# Shaping an antibody against a VapC ribonuclease

The starting design is an antibody Fv modelled against a VapC toxin family PIN domain ribonuclease from Gammaproteobacteria. It sits across a largely helical surface, with VH also reaching a neighbouring strand and loops.

Target sequence: MIYCDTSSLVKLYIIEEHSLWVRETFREQELVTSKVALPEMFSALSRRFDEGTLTESQLQVLKTNILSDWETFTVLDFEELRAAEMVLEHHLRGFDAVHLATALLLQERVEQPVPFSTFDSRLHHAAVAAGLQVLSPEKRPTG

Starting design: VH: QVQLKQSDAELVKPGASVKISCKASGYTFTRSQMHWVKQKPEQGLDWIGYIFPLSGSTKYNEKFKDKVTLTADKSSSTASMHLNSLTSEDSAVYFCKRQRRFSSYWGQGTTLTVSS VL: DILMTQSHKFMSTSVGDRVSITCKASQDIRFFLAWYQQKPGRSPKVLIYSAALRGTGVPDRFTGSGSGTDFTLTISNVQSEDLTDYFCQQYFMPPYTFGVGTKLELK

Predicted structure:
């Protein structure tokens, strides 16, 4: 299983840096995320539509594909007090803190390491500092 | 190891109904879509639809909506396809296919022959 | 429905050759394309997904390319076991349609 934040999940549906790595790495994995990831993914698609990189019909198809796949993800509720603590401890944005707190609670519950995937650098560093195994491609991002 | 074992070949008369089964093992049956595909030699492959076993939700190709009913039994990890009002046009090999995002595993196929 | 067109039902080749099988979508399907190999009497096996990524255990002589509407499966150094049927499928939107297939035959 892998806990995935929205920056990782969105790469399943769009072409951008590291999308091929995500599609190959996540292929046979149980994907776990927070309930907040769904509106975050829709926000990411909405931005691409507003910028003109998606047509309206492409947007609707991708939304349908996300909803269909959502049934296959393990989707966790979150604890707001734990997430609020993560904001202050790691200087995170609210939804990033939700992802971190949710992944830590999952790791505690299953009593074994849970790999964590994000492409947000601040969340990556916070997850490492919190003791999560963070997955990343071997190549560094360029330019 | 993912395995899909389909029921044996069927020889049936026009107007009858048939149920083709697909027993899954080696993965979490309830968390993957089970797709069904029809293959005729001259007409290639047709996507029939899928079922998501956890919720029972289905999606059908409109072409098969009135012909096919998909079901899933979580306790036996078995997906089934029911075809009604059979005609010679339904004679084909039918495959179940476990679909998870960008991976697929196919059953061995079930040959259906509709003959008077 | 998105029509998937494989323009050649049959293609002749020799062992050791390089061959390219084409597939065209009737509308933009981005990268949501798979290629399957099917041997006689057997079920299909995925060769390529996401237009360009090889499935598990697929030899590197199989290469997928293209995006949008035009896609290609290339087989370098054709082996005797490769002389069989190849299908494309779009999985961008339902119904998830297939090409009619291309049979690769010995010249």
């Amino acid at each position: 299983m892998i806990y995935c934040d929205t920056s990782s999940l969105v790469k399943l549906y769009i072409i951008e840096e590291h999308s091929l790595w995500v599609r190959e790495t996540f292929r046979e994995q149980e994907l776990v995320t927070s309930k907040v990831a769904l509106p975050e993914m829709f926000s990411a698609l909405s931005r691409r539509f507003d910028e003109g990189t998606l047509t309206e019909s492409q947007l609707q198809v991708l939304k349908t594909n996300i909803l269909s796949d959502w049934e296959t993800f393990t989707v966790l509720d979150f604890e707001e007090l734990r997430a609020a603590e993560m904001v202050l401890e790691h200087h995170l944005r609210g939804f990033d803190a939700v992802h971190l707190a949710t992944a830590l609670l999952l790791q505690e519950r299953v009593e074994q390491p849970v790999p964590f995937s994000t492409f947000d650098s601040r969340l990556h560093h916070a997850a490492v500092a919190a003791g999560l195994q963070v997955l990343s491609p071997e190549k560094r991002p360029t330019g | 190891q993912v395995q899909l074992k389909q029921s044996d070949a069927e020889l049936v008369k026009p107007g009858a109904s048939v149920k083709i089964s697909c027993k899954a093992s080696g993965y979490t049956f309830t968390r993957s879509q089970m797709h069904w595909v029809k293959q005729k030699p001259e007409q290639g492959l047709d996507w029939i639809g899928y079922i998501f076993p956890l919720s029972g939700s289905t999606k059908y190709n409109e072409k098969f909506k009135d012909k096919v009913t998909l079901t899933a039994d979580k306790s036996s990890s078995t997906a089934s396809m029911h075809l009604n009002s059979l005609t010679s046009e339904d004679s084909a090999v039918y495959f179940c296919k476990r679909q998870r995002r960008f991976s697929s595993y196919w059953g061995q196929g079930t040959t259906l022959t509709v003959s008077s | 429905d998105i029509l998937m067109t494989q323009s050649h039902k049959f293609m002749s080749t020799s062992v050791g050759d390089r061959v390219s099988i084409t597939c065209k979508a009737s509308q933009d399907i981005r990268f949501f394309l798979a290629w399957y190999q099917q041997k006689p009497g057997r079920s299909p096996k995925v060769l390529i997904y996401s237009a360009a990524l090889r499935g598990t255990g697929v030899p590197d002589r199989f290469t997928g390319s293209g995006s949008g509407t035009d896609f290609t499966l290339t087989i370098s150094n054709v082996q005797s076991e490769d002389l069989t049927d190849y299908f494309c499928q779009q999985y961008f939107m339902p119904p998830y349609t297939f090409g009619v297939g291309t049979k690769l035959e010995l010249k």

All structures and effects described here come from computation, not from experiment. Numbering is sequential along each chain, and antibody residues are labelled VH or VL.

VH CDR3 lies along the target between Arg23 and Leu31, while VH CDR1 and CDR2 meet the stretch from Ser68 to Phe73. VL covers the target's Tyr13 to Ile15, Leu20, Arg23 and Arg27, plus a helix running through Gln58 and Asn65. Each design below modifies the running best and is compared with it.

## Design 1: VL Y49I

VL Y49I is predicted to be deleterious, so the starting design remains the running best. The framework tyrosine rests against target Arg27, whereas isoleucine finds no lasting partner. Hydrogen bonds from VL Thr56 and VH Arg101 also disappear, although VL Ser50 gains contact with target Arg23. A branched aliphatic group is probably a poor neighbour for Arg27's flat, charged tip.

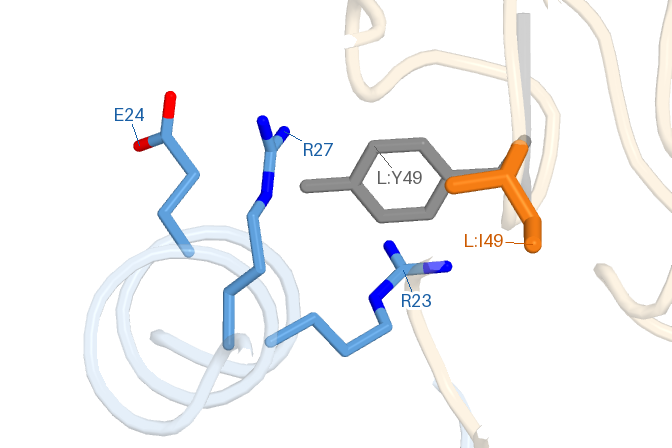
VL Y49I, with the old side chain gray, the new one orange, and target Arg23, Glu24 and Arg27 blue. Only one of the repeated predictions is pictured each time, with dashes for its possible hydrogen bonds; the description keeps to bonds found in a majority of the models.

## Design 2: VH R31V and VL G55Y

Together, VH R31V and VL G55Y are expected to hurt badly, and both are dropped. Beforehand, VH Arg31 hydrogen-bonds to the backbone of target Phe73, and VL Gly55 grazes target Arg27. The variant cannot be placed reliably, so neither substitution can be singled out.

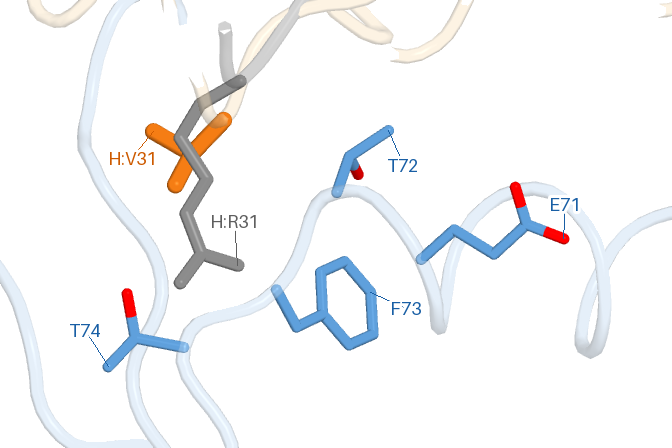
VH R31V beside target Glu71, Thr72, Phe73 and Thr74.

## Design 3: VL F31D

VL F31D is predicted to stabilize the complex and joins the running best. The CDR1 phenylalanine lies against target Tyr13, Ile14, Ile15 and Arg23. Aspartate keeps the Ile15 contact and forms a salt bridge with Arg23, while VL Phe32 picks up Tyr13. Pairing with the arginine's charge appears to be worth more than the ring's broader packing.

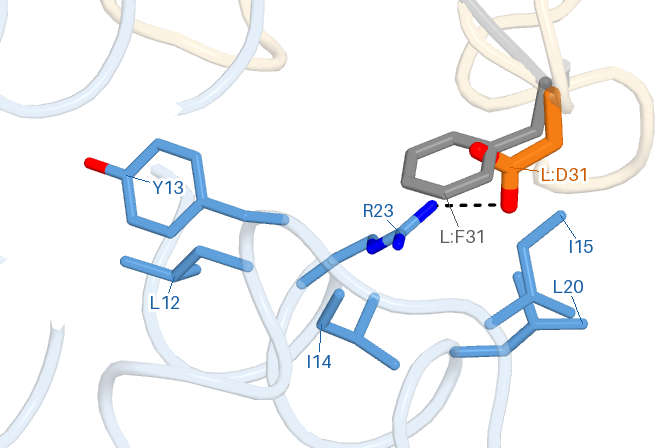
VL F31D among target Leu12, Tyr13, Ile14, Ile15, Leu20 and Arg23.

## Design 4: VL F92M

VL F92M is predicted to destabilize the complex severely, so phenylalanine stays. This CDR3 residue packs against target Gln58 and Val61, and its backbone hydrogen-bonds to Asn65. Methionine retains only Val61, and VL Arg30 and VL Phe32 lose contacts too. The rigid ring may brace both VL loops in a way a flexible chain cannot.

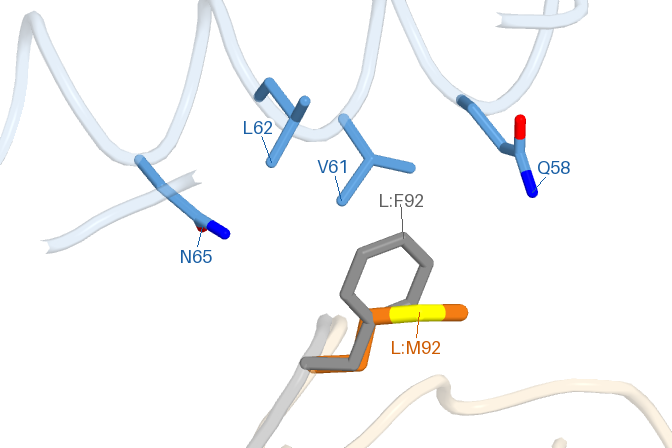
VL F92M with target Gln58, Val61, Leu62 and Asn65.

## Design 5: VH S103K

VH S103K is predicted to be strongly deleterious and is discarded. Serine sits against target Arg27 and hydrogen-bonds to Glu28, but with lysine no dependable arrangement emerges. A long, positive side chain could plausibly crowd or repel Arg27.

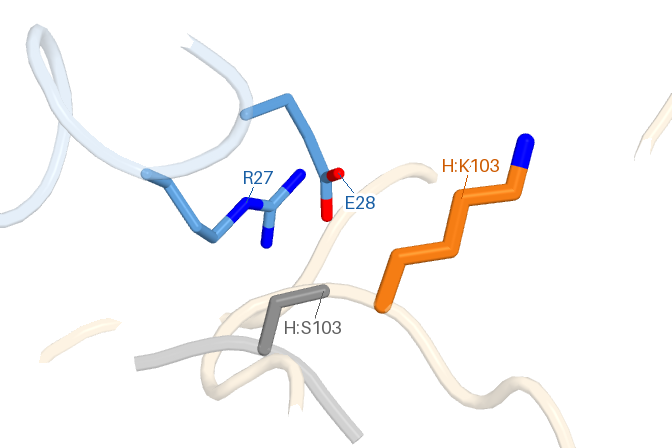
VH S103K overlaid on the earlier design's pose, with target Arg27 and Glu28.

## Design 6: VH R101I

The prediction for VH R101I is neutral, and arginine is retained. Isoleucine preserves packing with target Asp69 and Phe73 but gives up the Leu31 contact and the hydrogen bond to Thr72. Nonpolar bulk seems to do much of this CDR3 position's work.

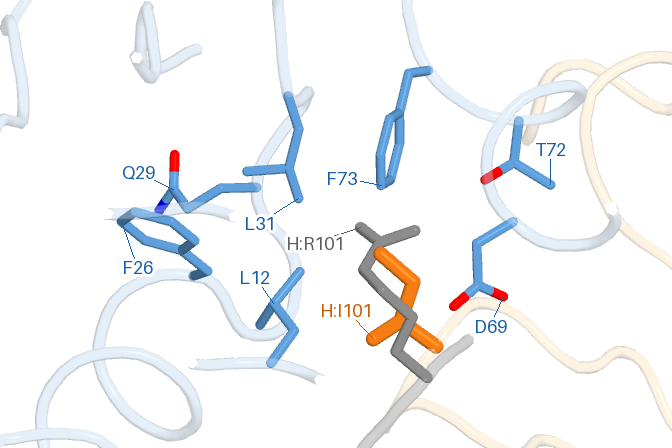
VH R101I amid target Leu12, Phe26, Gln29, Leu31, Asp69, Thr72 and Phe73.

## Design 7: VH S55D and VL Y49V

Combining VH S55D with VL Y49V is expected to hurt greatly, and neither is kept. VH Ser55 originally skims target Glu71, and VL Tyr49 leans on target Arg27. The variant's placement is too uncertain to read. Aspartate might repel Glu71, and valine might suit Arg27 as poorly as isoleucine does, but their effects cannot be separated.

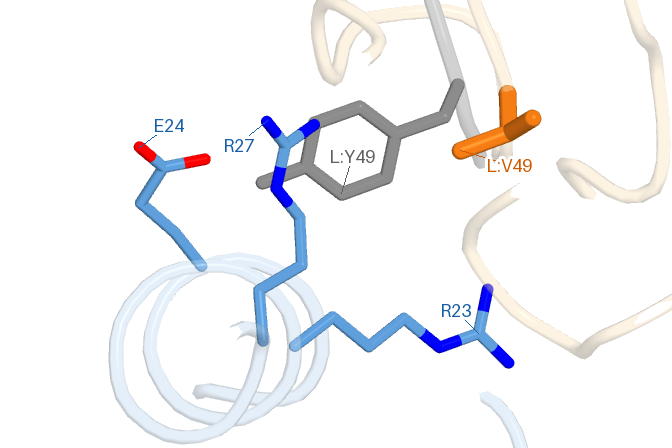
VL Y49V near target Arg23, Glu24 and Arg27.

## Design 8: VL R54Y

VL R54Y is predicted to destabilize the complex and is set aside. The CDR2 arginine makes only glancing contact with target Arg27, while the tyrosine's backbone hydrogen-bonds to it. That apparent gain does not explain the outcome.

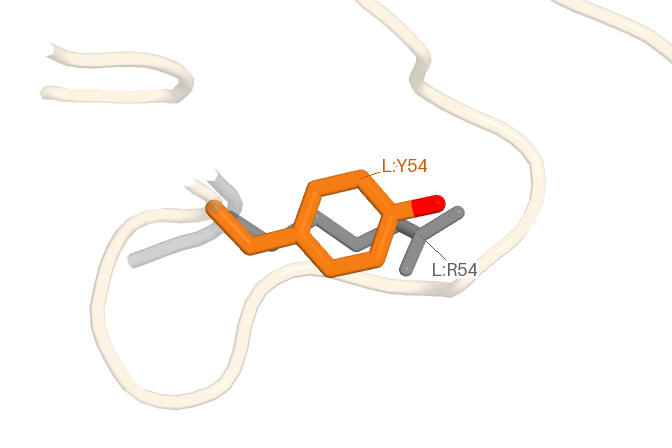
VL R54Y, with no target residue near enough to draw.

## Design 9: VL S50Q

A large deleterious effect is predicted for VL S50Q, so serine remains. It lies at the fringe of target Leu20 and Arg23. Glutamine presses against Arg23, while VL Phe92 loses target Gln58. The extra bulk may shift VL, though these changes hardly account for so large a penalty.

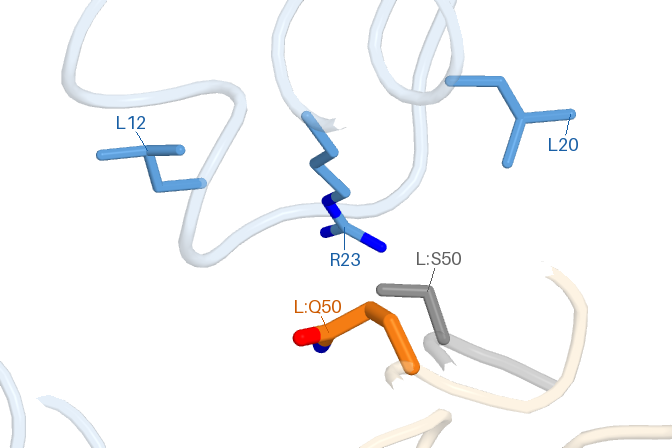
VL S50Q alongside target Leu12, Leu20 and Arg23.

## Design 10: VL L53V

VL L53V is expected to hurt and is not carried forward. Leucine spans Leu20, Arg23 and Glu24 on a target helix. Valine misses Arg23, and VH Arg101 loses its hydrogen bond to target Thr72. Leucine's longer reach probably covers this helix better.

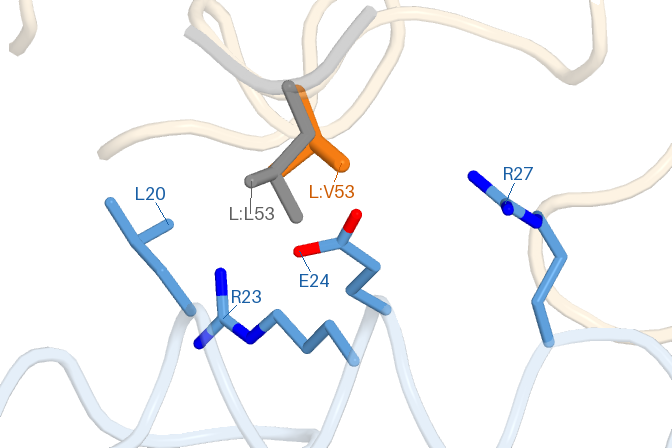
VL L53V facing target Leu20, Arg23, Glu24 and Arg27.

## Design 11: VL T56Q

VL T56Q is predicted to be neutral, leaving the running best unchanged. Threonine hydrogen-bonds to target Arg27, which glutamine merely brushes. That bond apparently contributes little.

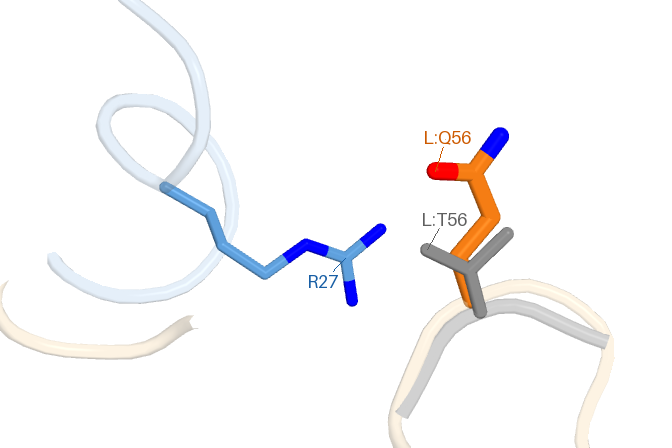
VL T56Q next to target Arg27.

## Design 12: VH F102W and VL Y49D

VH F102W with VL Y49D is predicted to be beneficial, and both enter the running best. Tryptophan keeps phenylalanine's contacts with target Leu12 and Arg23, extends to Arg27, Leu31 and Phe73, and hydrogen-bonds to the Phe26 backbone. VL Asp49 replaces tyrosine's packing against target Arg27 with a salt bridge. Nearby, VH Arg101 shifts toward target Tyr13 and Asn65. The larger ring, the charge pairing or both could be responsible.

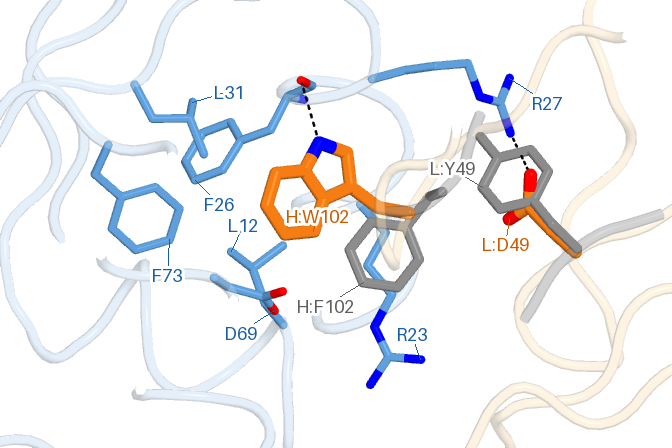
VH F102W and VL Y49D with target Leu12, Arg23, Phe26, Arg27, Leu31, Asp69 and Phe73.

## Design 13: VH Q33H and VL R30F

Together, VH Q33H and VL R30F are expected to help, giving a new running best. VH Gln33 hydrogen-bonds to target Ser68; histidine bonds to Glu71 instead, and VH Tyr50 takes over Ser68. VL Phe30 trades arginine's hydrogen bond to target Gln58 for packing against Ile15, Leu54 and Gln58. Covering that partly hydrophobic patch may contribute, as may the rearranged hydrogen bonds, but neither substitution is tested alone.

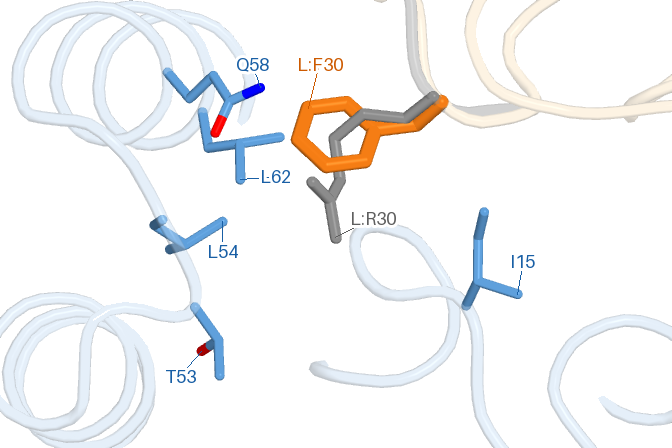
VL R30F among target Ile15, Thr53, Leu54, Gln58 and Leu62.

## Design 14: VH S57T

VH S57T is expected to make little difference and is not adopted. Serine by now only grazes target Glu71, and threonine makes no persistent contact, suggesting a peripheral position.

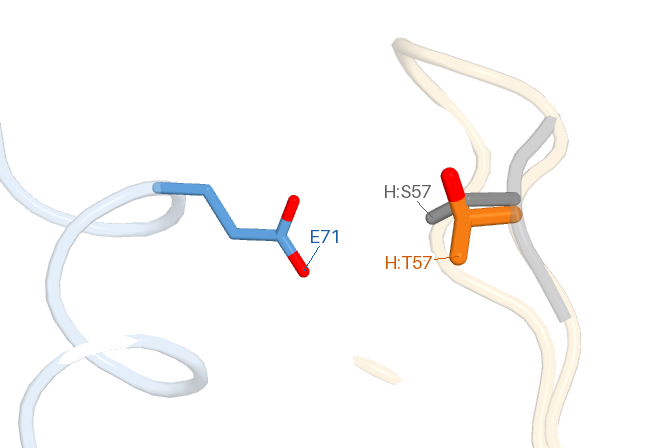
VH S57T near target Glu71.

## Design 15: VH R31K and VH W102F

The pair VH R31K and VH W102F is predicted to be neutral, so the running best stands. Lysine exchanges the hydrogen bond to target Phe73 for a salt bridge with Glu30. Phenylalanine shrinks tryptophan's footprint to target Leu12 and Arg23. Either lysine offsets that loss, or tryptophan matters less than its contacts suggest.

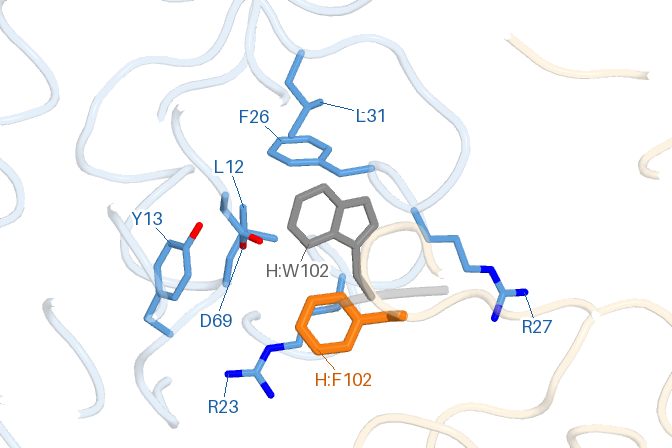
VH W102F with target Leu12, Tyr13, Arg23, Phe26, Arg27, Leu31 and Asp69.

## Design 16: VL G55N and VL M93D

VL G55N plus VL M93D is expected neither to help nor to hurt, and both are left behind. Asparagine, like glycine, scarcely reaches target Arg27, and aspartate meets target Val61 as methionine does. That contact does not seem to require a hydrophobic side chain.

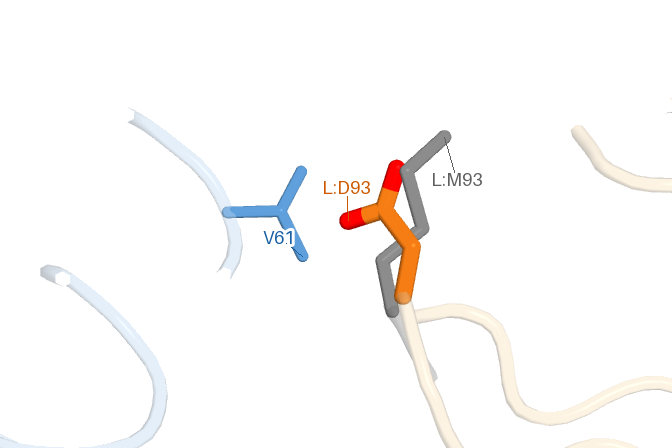
VL M93D beside target Val61.

## Design 17: VH R31P and VH S103Q

VH R31P with VH S103Q is predicted to destabilize the complex, and neither is retained. Proline loses the hydrogen bond to target Phe73 and only skims Thr72. Glutamine lies against target Arg27 and Glu28 but lacks serine's bond to the Arg27 backbone, which VH Arg100 also releases. These lost bonds to the target's backbone may explain the cost, though either substitution could be to blame.

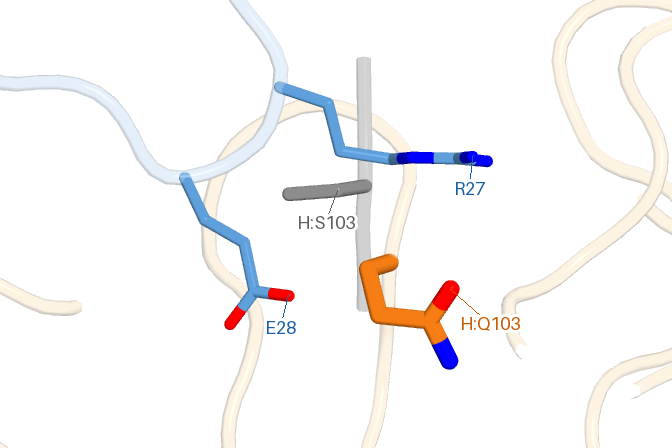
VH S103Q with target Arg27 and Glu28.

## The final design

Design 13 is the overall best, carrying VH Q33H and F102W with VL R30F, F31D and Y49D. It is predicted to be a large improvement on the start, and its interface is modelled with confidence.

Final sequence: VH: QVQLKQSDAELVKPGASVKISCKASGYTFTRSHMHWVKQKPEQGLDWIGYIFPLSGSTKYNEKFKDKVTLTADKSSSTASMHLNSLTSEDSAVYFCKRQRRWSSYWGQGTTLTVSS VL: DILMTQSHKFMSTSVGDRVSITCKASQDIFDFLAWYQQKPGRSPKVLIDSAALRGTGVPDRFTGSGSGTDFTLTISNVQSEDLTDYFCQQYFMPPYTFGVGTKLELK

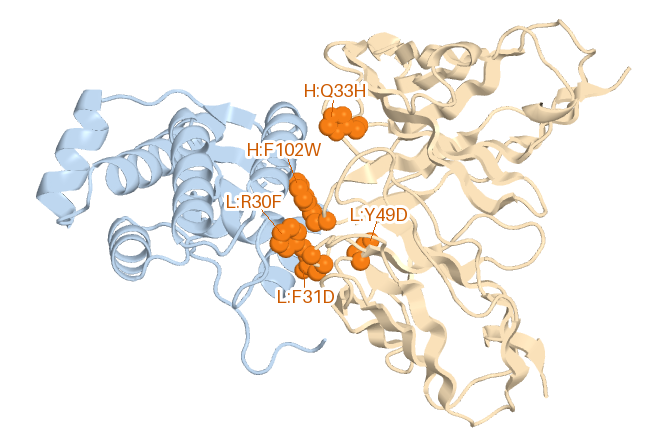
The whole final complex, with the target pale blue, the antibody pale orange, and side chains that differ from the start as orange spheres.

## What this target wants

The predictions favor acidic partners for the target's helical arginines. VL Asp31 opposite target Arg23 is the clearest case, since it is predicted to help as a single substitution. VL Asp49 is less certain: it arrives in a pair, and its salt bridge to target Arg27 is not among the final contacts.

Aromatic packing is favored too, most clearly with VL Phe92 against the target helix bearing Val61. VL Phe30 over target Ile15 and Leu54, an aromatic at VH 102 near target Leu12, and VH His33 bonding to target Glu71 are supported only in combination. VL 53 appears to need leucine's reach, while small serines suit VL 50 and VH 103.

The predictions argue against enlarging those serines, placing branched aliphatic residues at VL 49, or putting tyrosine at VL 54. Arginine or lysine looks safer than valine or proline at VH 31, though only paired substitutions support this. VH 57, VH 101 and VL 56 each tolerate the alternative tried and seem to offer more freedom.